# Side-chain replacements in a nanobody against a Bacteroidota N-acetyltransferase

Target, an N-acetyltransferase from Bacteroidota: MASINYRSEVLSSDPDTIERLIRSSGFFYENEIPVARSLAEETLQQGEKSGYKFIFAEQDGKTVGYAAYGFVDGTDATYDLYWIAVDDSLRGKGIGKGILLKLIQSLKEENARHLIAETSSLKKYDPTRNFYLKTGFVQQAVLPDFYRLGDDKIFFVLKLNSLTPANS

Starting nanobody binder, numbered sequentially along the chain: EVQLVESGGGLVQTGGSLRLSCTASGSPFAIYAFGWYRQVPGTQYELVAGISALGLTDYEDSVKGRFTISRDNAKNTLYLQMNSLKPEDTGMYYCAGKKLGRSSLSWGQGTQVTVSS

Co-folded model of the target and the binder:
């Protein structure tokens, strides 16, 4: 029985790992891979100055899932979740939820207010939308035909802190 | 800091074509959304065409069907193909980029396009 370990440090191998995970998941288009890789590459070069943050889930010495997120410039503690991907062979075993819970824990320690996730309205993404709803996100907006005709962008928001500081 | 350098402007007759290029350095090209803006002196900047990091495009109505924005991530270069040019297309053309997660634009220095009648 292998436990899941989490790391936030980006390793030189991680751009290739990210490509593998995104491709394996089946939920992302090929044109997303260069962007997702580049966030990790910039973070390798710039460290925290990149503005991008990561959680990698590891099992038996293998990275089996990850999330990329970052601060939304010009906001009061709002963050975007750019990608969350799990190896297809391990889907349905709670790895994605574990990554998200670790991410949420890190954001609460930084007094973050909102985490934003965006996804497609296509039926293929019903599992993704259900994942966000089950983990506490609320659908807040829809941009019709954003990706293409009949394929909307849907915004999910997770509120992380109350307006009162004493809610611990 | 991303550095953006435009080229390809010039003088052309009505009905002619030009291809503008914008080469980026100093930051990963793939994480930027880009736009081409134009300005006639004494006016506000007008977004002519935009392209997201994922390649989704949008056009100002007056150029739709005549202008094509594209990107080549391998060459770190943004393009604007301008066909069927009209005198009202005359202006200084700028490329501008917005890094994922940022609110501000980074601008090039511009390239002049002049369309004669």
């Amino acid at each position: 029985m292998a436990s899941i370990n989490y790391r936030s440090e980006v390793l030189s191998s991680d751009p290739d790992t990210i490509e593998r995970l995104i491709r394996s998941s089946g939920f992302f288009y090929e044109n997303e891979i260069p962007v997702a890789r580049s966030l990790a590459e910039e973070t390798l070069q710039q460290g925290e100055k990149s503005g991008y943050k990561f959680i990698f889930a590891e099992q038996d010495g293998k990275t089996v899932g990850y999330a990329a997120y970052g601060f939304v410039d010009g906001t009061d503690a709002t963050y975007d979740l750019y990608w969350i991907a799990v190896d297809d062979s391990l889907r349905g075993k709670g790895i994605g939820k574990g990554i998200l819970l670790k991410l949420i824990q890190s954001l609460k320690e930084e007094n973050a207010r909102h985490l934003i996730a965006e996804t497609s309205s296509l039926k293929k993404y019903d599992p993704t939308r259900n994942f966000y709803l089950k983990t506490g996100f609320v659908q807040q907006a829809v941009l019709p035909d954003f990706y293409r005709l009949g394929d909307d962008k849907i915004f999910f928001v997770l509120k992380l802190n109350s307006l009162t500081p004493a809610n611990s | 800091e991303v550095q953006l350098v435009e080229s390809g402007g010039g003088l052309v007759q009505t009905g002619g074509s030009l291809r503008l290029s914008c080469t980026a350095s100093g930051s990963p090209f793939a994480i930027y959304a880009f736009g081409w803006y134009r300005q006639v002196p004494g006016t506000q900047y007008e977004l002519v065409a935009g392209i997201s990091a994922l390649g989704l495009t949008d056009y100002e109505d007056s150029v739709k069907g005549r202008f094509t924005i594209s990107r080549d991530n391998a060459k770190n270069t943004l393009y604007l193909q301008m066909n069927s040019l009209k005198p009202e297309d005359t202006g200084m053309y700028y490329c501008a980029g917005k890094k994922l997660g940022r609110s501000s634009l980074s601008w090039g220095q511009g390239t002049q396009v002049t369309v004669s009648s």

All structures and effects described here are computed predictions, and none has been tested experimentally.

## Gly101Ala

The predicted effect of Gly101Ala was weaker binding, so the starting design remained the parent, the best design so far. Gly101, in the binder's CDR3 loop, had formed a backbone-to-backbone hydrogen bond with target Asp73. Alanine lost that bond and rested against target Tyr82 instead. Glycine takes little room and allows unusual backbone angles, so even an added methyl group may have disturbed the loop's fit.

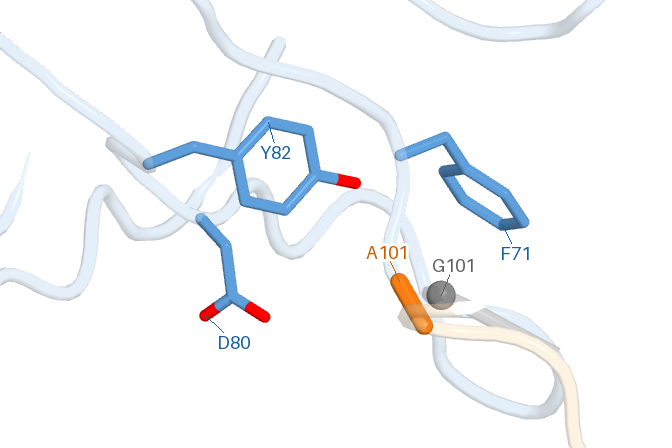
Gly101Ala near target Phe71, Asp80 and Tyr82, with the old side chain in gray, the new one in orange and target residues in blue. In every panel, a dashed line is a polar contact in that particular model; the text counts only contacts that most of the models share.

## Leu100Phe

The Leu100Phe mutant was expected to bind the target more tightly than the parent. This CDR3 leucine had touched target Leu39 and Tyr82 and made a backbone hydrogen bond to target Tyr52. Phenylalanine kept all of these and also reached target Val35 and Trp83, suggesting that its broad ring filled the hydrophobic, partly aromatic pocket more completely.

Nearby, binder Arg102 gained a salt bridge with target Asp73, while binder Gly101 lost its hydrogen bond to that residue, a bond that was apparently dispensable. This variant became the parent.

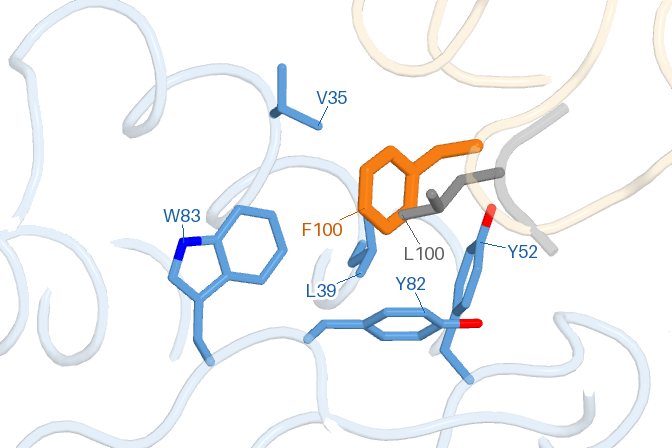
Leu100Phe among target Val35, Leu39, Tyr52, Tyr82 and Trp83.

## Gly101Pro

With Gly101Pro, the binder was predicted to rank far below the parent, and the replacement was dropped. The parent's glycine only grazed target Phe71, Asp73 and Tyr82. The proline variant could not be placed reliably on the target, so its contacts are unknown. Proline restricts the backbone and lacks an amide hydrogen, and it may have been incompatible with the shape CDR3 needed.

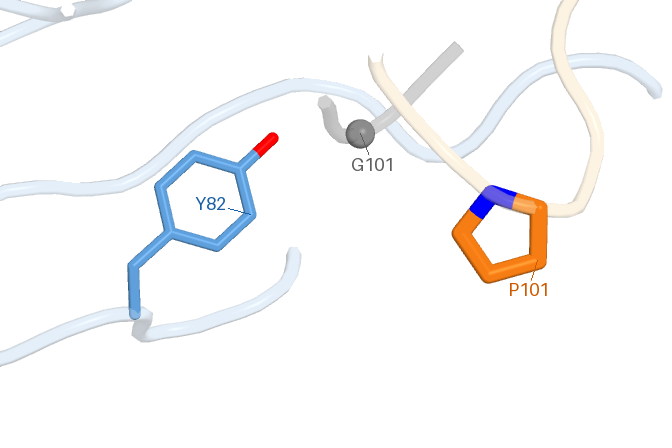
Gly101Pro near target Tyr82, with the variant laid onto the parent's pose.

## Gly101Gln

Grafting Gly101Gln onto the parent was predicted to loosen its grip greatly, and glycine stayed. Again, a residue in only slight contact with the target was replaced, and no trustworthy binding arrangement emerged. Small alanine, rigid proline and long, polar glutamine had all fared worse, suggesting that this position needed glycine's lack of bulk, its backbone freedom, or both.

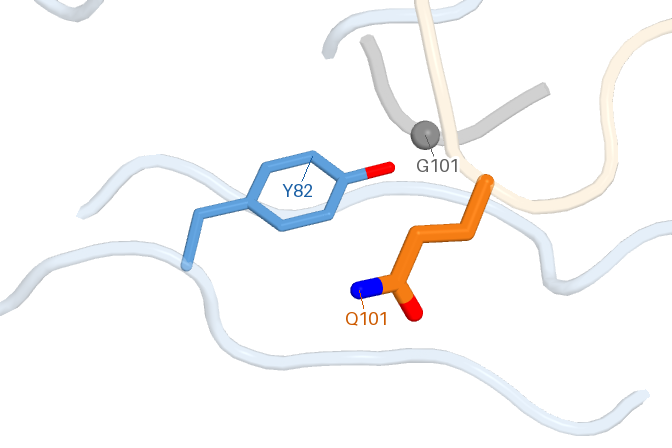
Gly101Gln near target Tyr82, with the variant superimposed on the parent's pose.

## Ser52Asp + Leu54Tyr

All told, the Ser52Asp + Leu54Tyr variant was predicted to bind more strongly, and it became the parent. Both positions lie in CDR2. Binder residue 52 made no consistent target contact as either serine or aspartate. Binder Leu54 had lain against target Asn31 and Glu32, and tyrosine covered these and Val35 as well.

A large ring with a polar tip plausibly suits this partly polar, partly hydrophobic stretch of helix. Neither replacement was tried alone, however, so the gain belongs to the pair.

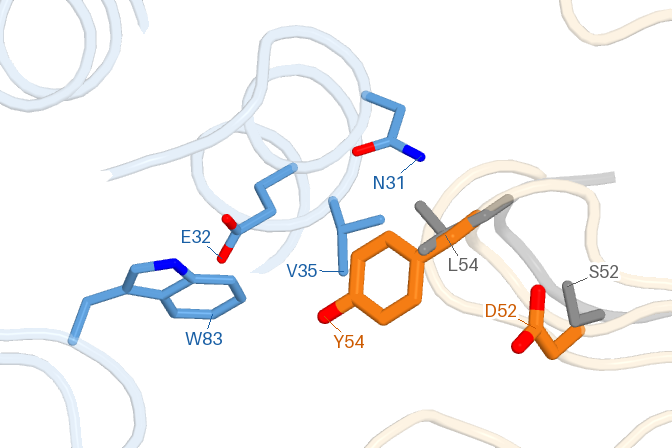
Ser52Asp + Leu54Tyr, shown with target Asn31, Glu32, Val35 and Trp83.

## Arg102Tyr + Ser103His

The expected effect of Arg102Tyr + Ser103His was much weaker binding, and neither CDR3 replacement was kept. Binder Arg102 had made a salt bridge with target Asp73 and a hydrogen bond to the backbone of target Phe71. Tyrosine gave these up, instead bonding to the backbone of target Ser50 and leaning on target Tyr52 and Asp73.

Binder Ser103 had bonded to Asp73 through both backbone and side chain, whereas histidine kept the backbone bond but not the side-chain one. Binder Ala30 also lost touch with target Pro34. Together, the replacements removed a positive charge and a well-placed hydroxyl from around an acidic residue, which probably outweighed the new contacts.

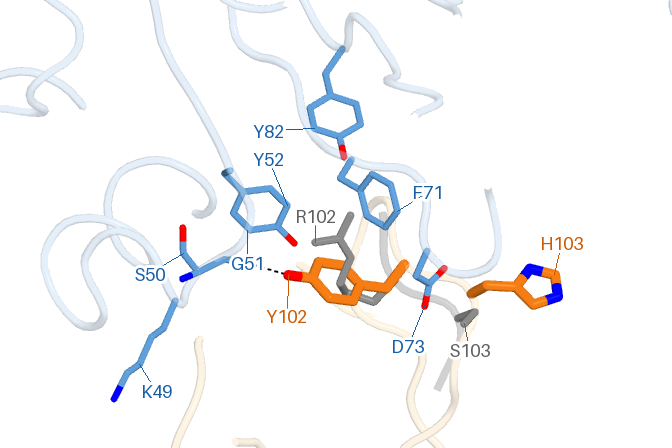
Arg102Tyr + Ser103His near target Ser50, Tyr52, Phe71 and Asp73.

## Tyr54Thr + Ser103Trp

The Tyr54Thr + Ser103Trp mutant was expected to bind far less tightly than the parent, which was retained. At binder position 54, the short threonine still touched target Asn31 but no longer reached Glu32 or Val35, although binder Ala53 picked up contact with the latter. At position 103, tryptophan lay against target Asp73 without serine's hydrogen bonds. Both CDR2 and CDR3 had lost interactions, and the cost could not be assigned to either alone.

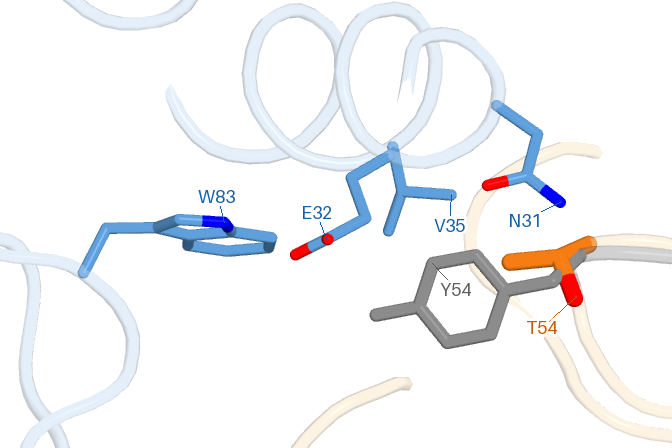
The Tyr54Thr replacement, shown with target Asn31, Glu32, Val35 and Trp83.

## Ala30Phe + Lys99Leu

With Ala30Phe + Lys99Leu, the binder was expected to rank far below the parent, and the pair was discarded. At position 30, in CDR1, phenylalanine touched target Pro34 just as alanine had. In CDR3, binder Lys99 had lain along target Glu42 and Tyr52, forming a salt bridge with Glu42 and a hydrogen bond to the backbone of target Ser50. Leucine, shorter and uncharged, merely brushed Tyr52.

Binder Ser27 also lost its hydrogen bond to Glu42, and binder Pro28 its contact with target Glu41. The loss of polar partners for Glu42 is a plausible explanation, though the bulky phenylalanine may have contributed.

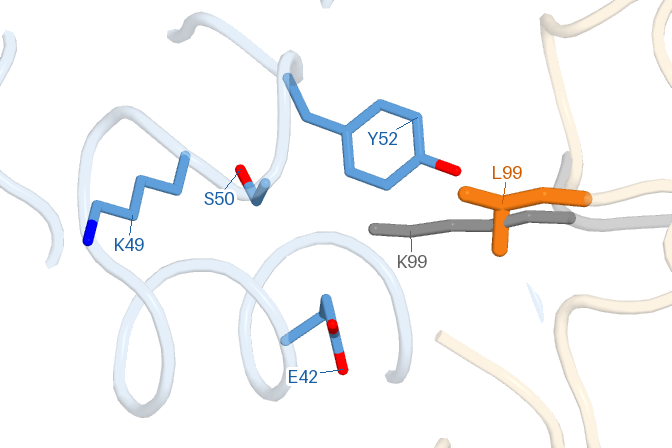
The Lys99Leu replacement beside target Glu42, Lys49, Ser50 and Tyr52.

## Phe100Val

Grafting Phe100Val onto the parent was predicted to loosen its grip, so phenylalanine stayed. Valine preserved the backbone hydrogen bond to target Tyr52 and the contact with target Tyr82, but fell short of target Val35, Leu39 and Trp83. Binder Ala53 and Tyr54 gained contacts with Val35 and Trp83, respectively, yet these apparently could not make up for an underfilled pocket.

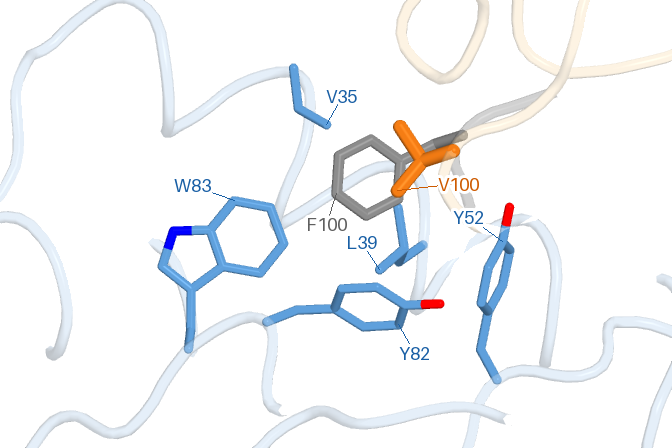
Phe100Val among target Val35, Leu39, Tyr52, Tyr82 and Trp83.

## Phe100Ile

All told, the Phe100Ile variant was predicted to bind more weakly, and it was set aside. Although larger than valine, isoleucine likewise kept only the bond to target Tyr52 and the contact with target Tyr82. Binder Gly101 regained its backbone bond to target Asp73, while binder Lys99 lost its bond to target Ser50. Hydrophobicity alone seemed insufficient: side chains that branch close to the backbone did not span the pocket as the ring did.

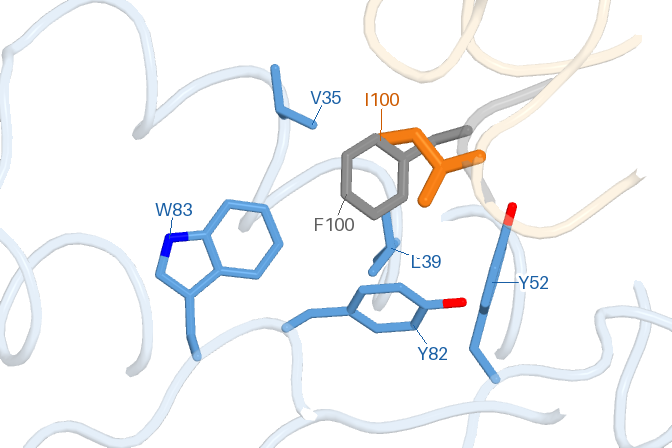
Phe100Ile, shown with target Val35, Leu39, Tyr52, Tyr82 and Trp83.

## Ala30Ser

The modelled effect of Ala30Ser was weaker binding, and alanine was kept. Serine touched target Pro34 as alanine had, and its hydroxyl found no hydrogen-bond partner on the target. Binder Pro28 lost contact with target Glu41. A methyl group may suit the nonpolar proline ring better, but these small contact changes do not fully explain the result.

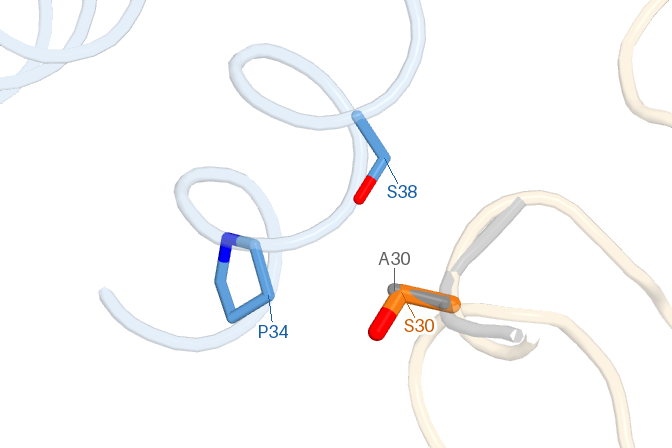
Ala30Ser beside target Pro34 and Ser38.

## Tyr54Gln

The Tyr54Gln mutant was expected to bind less tightly than the parent and was not carried forward. Like threonine before it, glutamine touched target Asn31 but lost Glu32 and Val35. Because this replacement came alone, it showed that position 54 mattered in its own right. Tyrosine's broad ring probably covered the helix in a way that a flexible polar chain could not.

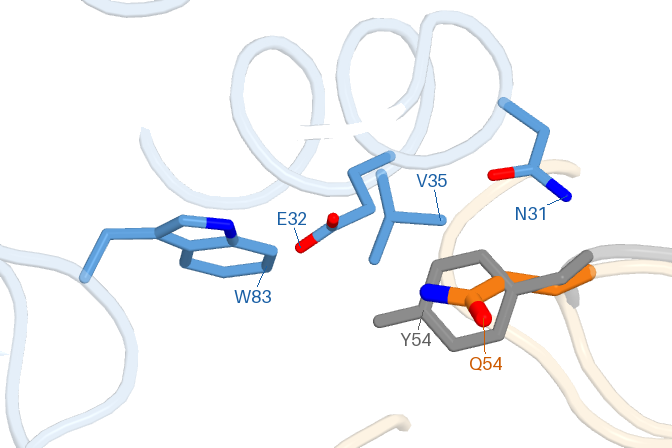
Tyr54Gln near target Asn31, Glu32, Val35 and Trp83.

## Ser103His

With Ser103His, the binder was predicted to rank below the parent, so serine stayed. Histidine remained against target Asp73 but lost the backbone and side-chain hydrogen bonds to it. In CDR1, binder Pro28 and Ala30 also parted from target Glu41 and Pro34. Serine's compact hydroxyl seemed better placed for the aspartate than a ring. The decline was smaller than with Arg102Tyr + Ser103His, suggesting that replacing the arginine had added a cost there.

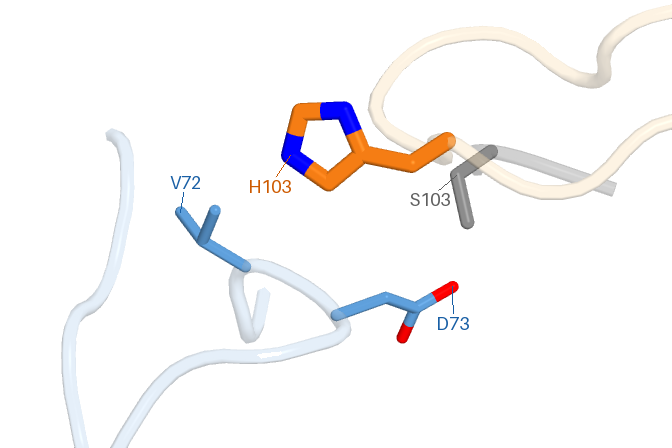
Ser103His beside target Val72 and Asp73.

## Phe100Leu

Grafting Phe100Leu onto the parent, which restored the starting residue, was predicted to loosen its grip. Leucine reached further than valine or isoleucine, keeping target Leu39, Tyr82 and Trp83 along with the backbone bond to target Tyr52, but it missed target Val35. Binder Ser27 also lost its bond to target Glu42. The ring's fuller fit still appeared to matter with the new CDR2, and phenylalanine was retained.

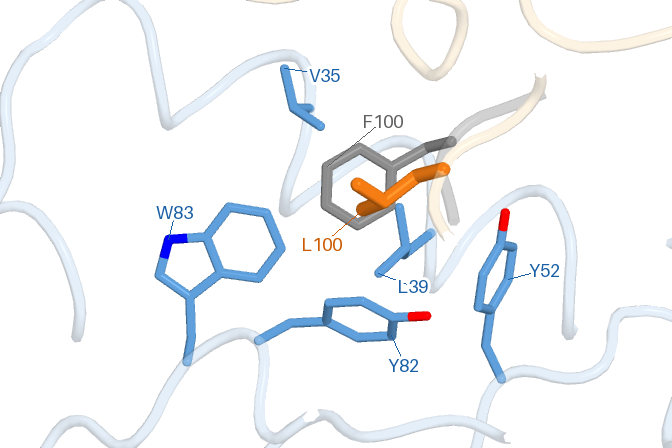
Phe100Leu among target Val35, Leu39, Tyr52, Tyr82 and Trp83.

## Ile31Leu

All told, the Ile31Leu variant was predicted to bind more strongly, and it became the parent. This CDR1 isoleucine had nestled against target Ser38, Leu39 and Glu42. Leucine kept those contacts, reached target Tyr52 and added a backbone hydrogen bond to Ser38. The two residues are isomers, so the gain probably came from shape: moving the branch away from the backbone may have let the loop settle more closely against the helix.

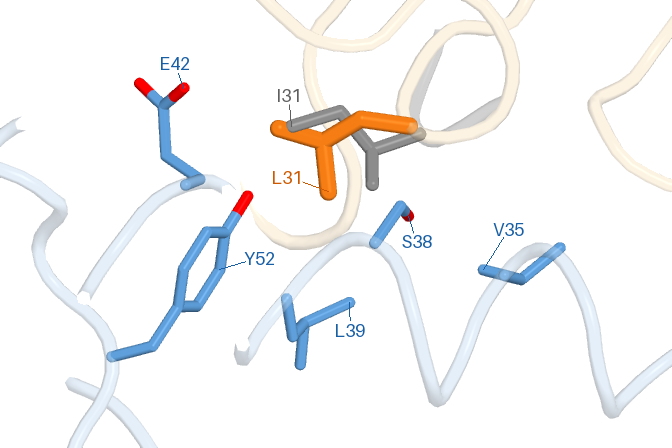
Ile31Leu near target Val35, Ser38, Leu39, Glu42 and Tyr52.

## Phe100Leu with Leu31 in place

The predicted effect of Phe100Leu on the new parent was weaker binding, and phenylalanine was kept. Leucine again held the other pocket contacts but missed target Val35. This time binder Ser103 lost its side-chain hydrogen bond to target Asp73, while binder Arg102 gained one to the backbone of target Ser50. The surrounding losses differed between parents, which left pocket filling as the more consistent explanation.

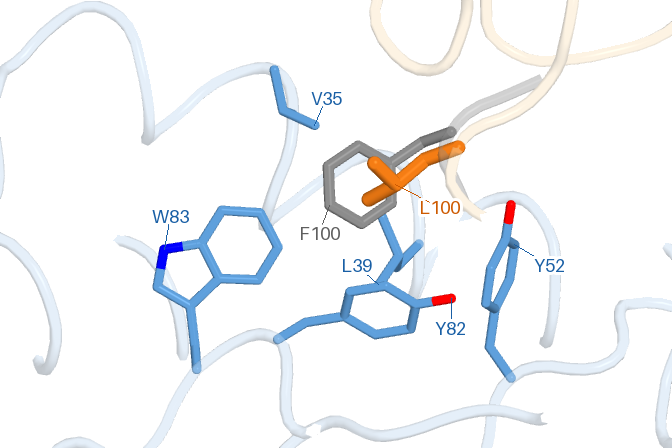
Phe100Leu in the Leu31 parent, shown with target Val35, Leu39, Tyr52, Tyr82 and Trp83.

## The final design and the target's preferences

The best design carried Ile31Leu + Ser52Asp + Leu54Tyr + Leu100Phe. It was predicted to bind far more strongly than the starting nanobody, with a confidently modelled interface.

Final sequence: EVQLVESGGGLVQTGGSLRLSCTASGSPFALYAFGWYRQVPGTQYELVAGIDAYGLTDYEDSVKGRFTISRDNAKNTLYLQMNSLKPEDTGMYYCAGKKFGRSSLSWGQGTQVTVSS

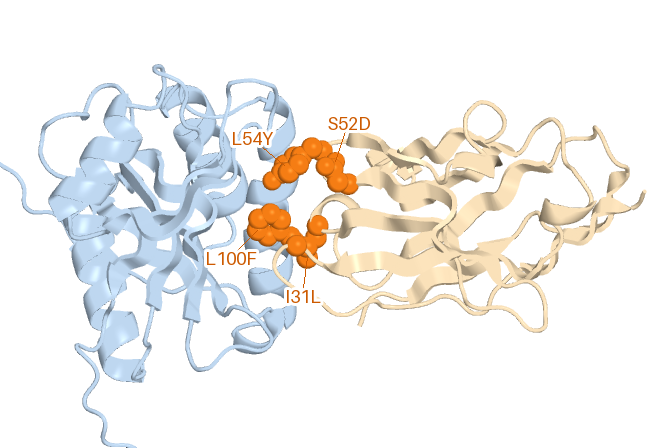
The whole final complex, with the target in pale blue, the binder in pale orange and the side chains that differ from the start as orange spheres.

The predictions favored close-fitting nonpolar and aromatic side chains at the heart of the interface. Binder position 100 did best with phenylalanine spanning target Val35, Leu39, Tyr82 and Trp83. Position 31 preferred leucine against target Ser38, Leu39, Glu42 and Tyr52, and position 54 suited tyrosine across target Asn31, Glu32 and Val35. Binder Asp52 arrived with that tyrosine and had no demonstrated role of its own.

The target's acidic residues appeared to want positive charges and small hydrogen-bond donors: binder Lys99 and Ser27 at target Glu42, and binder Arg102 and Ser103 at target Asp73. The evidence for the lysine and arginine came from paired replacements, and Ser27 was never varied.

The predictions also favored keeping binder Gly101, and binder Ala30 against target Pro34. They argued against adding a side chain at position 101, using smaller aliphatic residues at 100, trading the ring at 54 for a smaller polar group, placing a bulky ring at 103, or removing the positive charges that face the target's acids.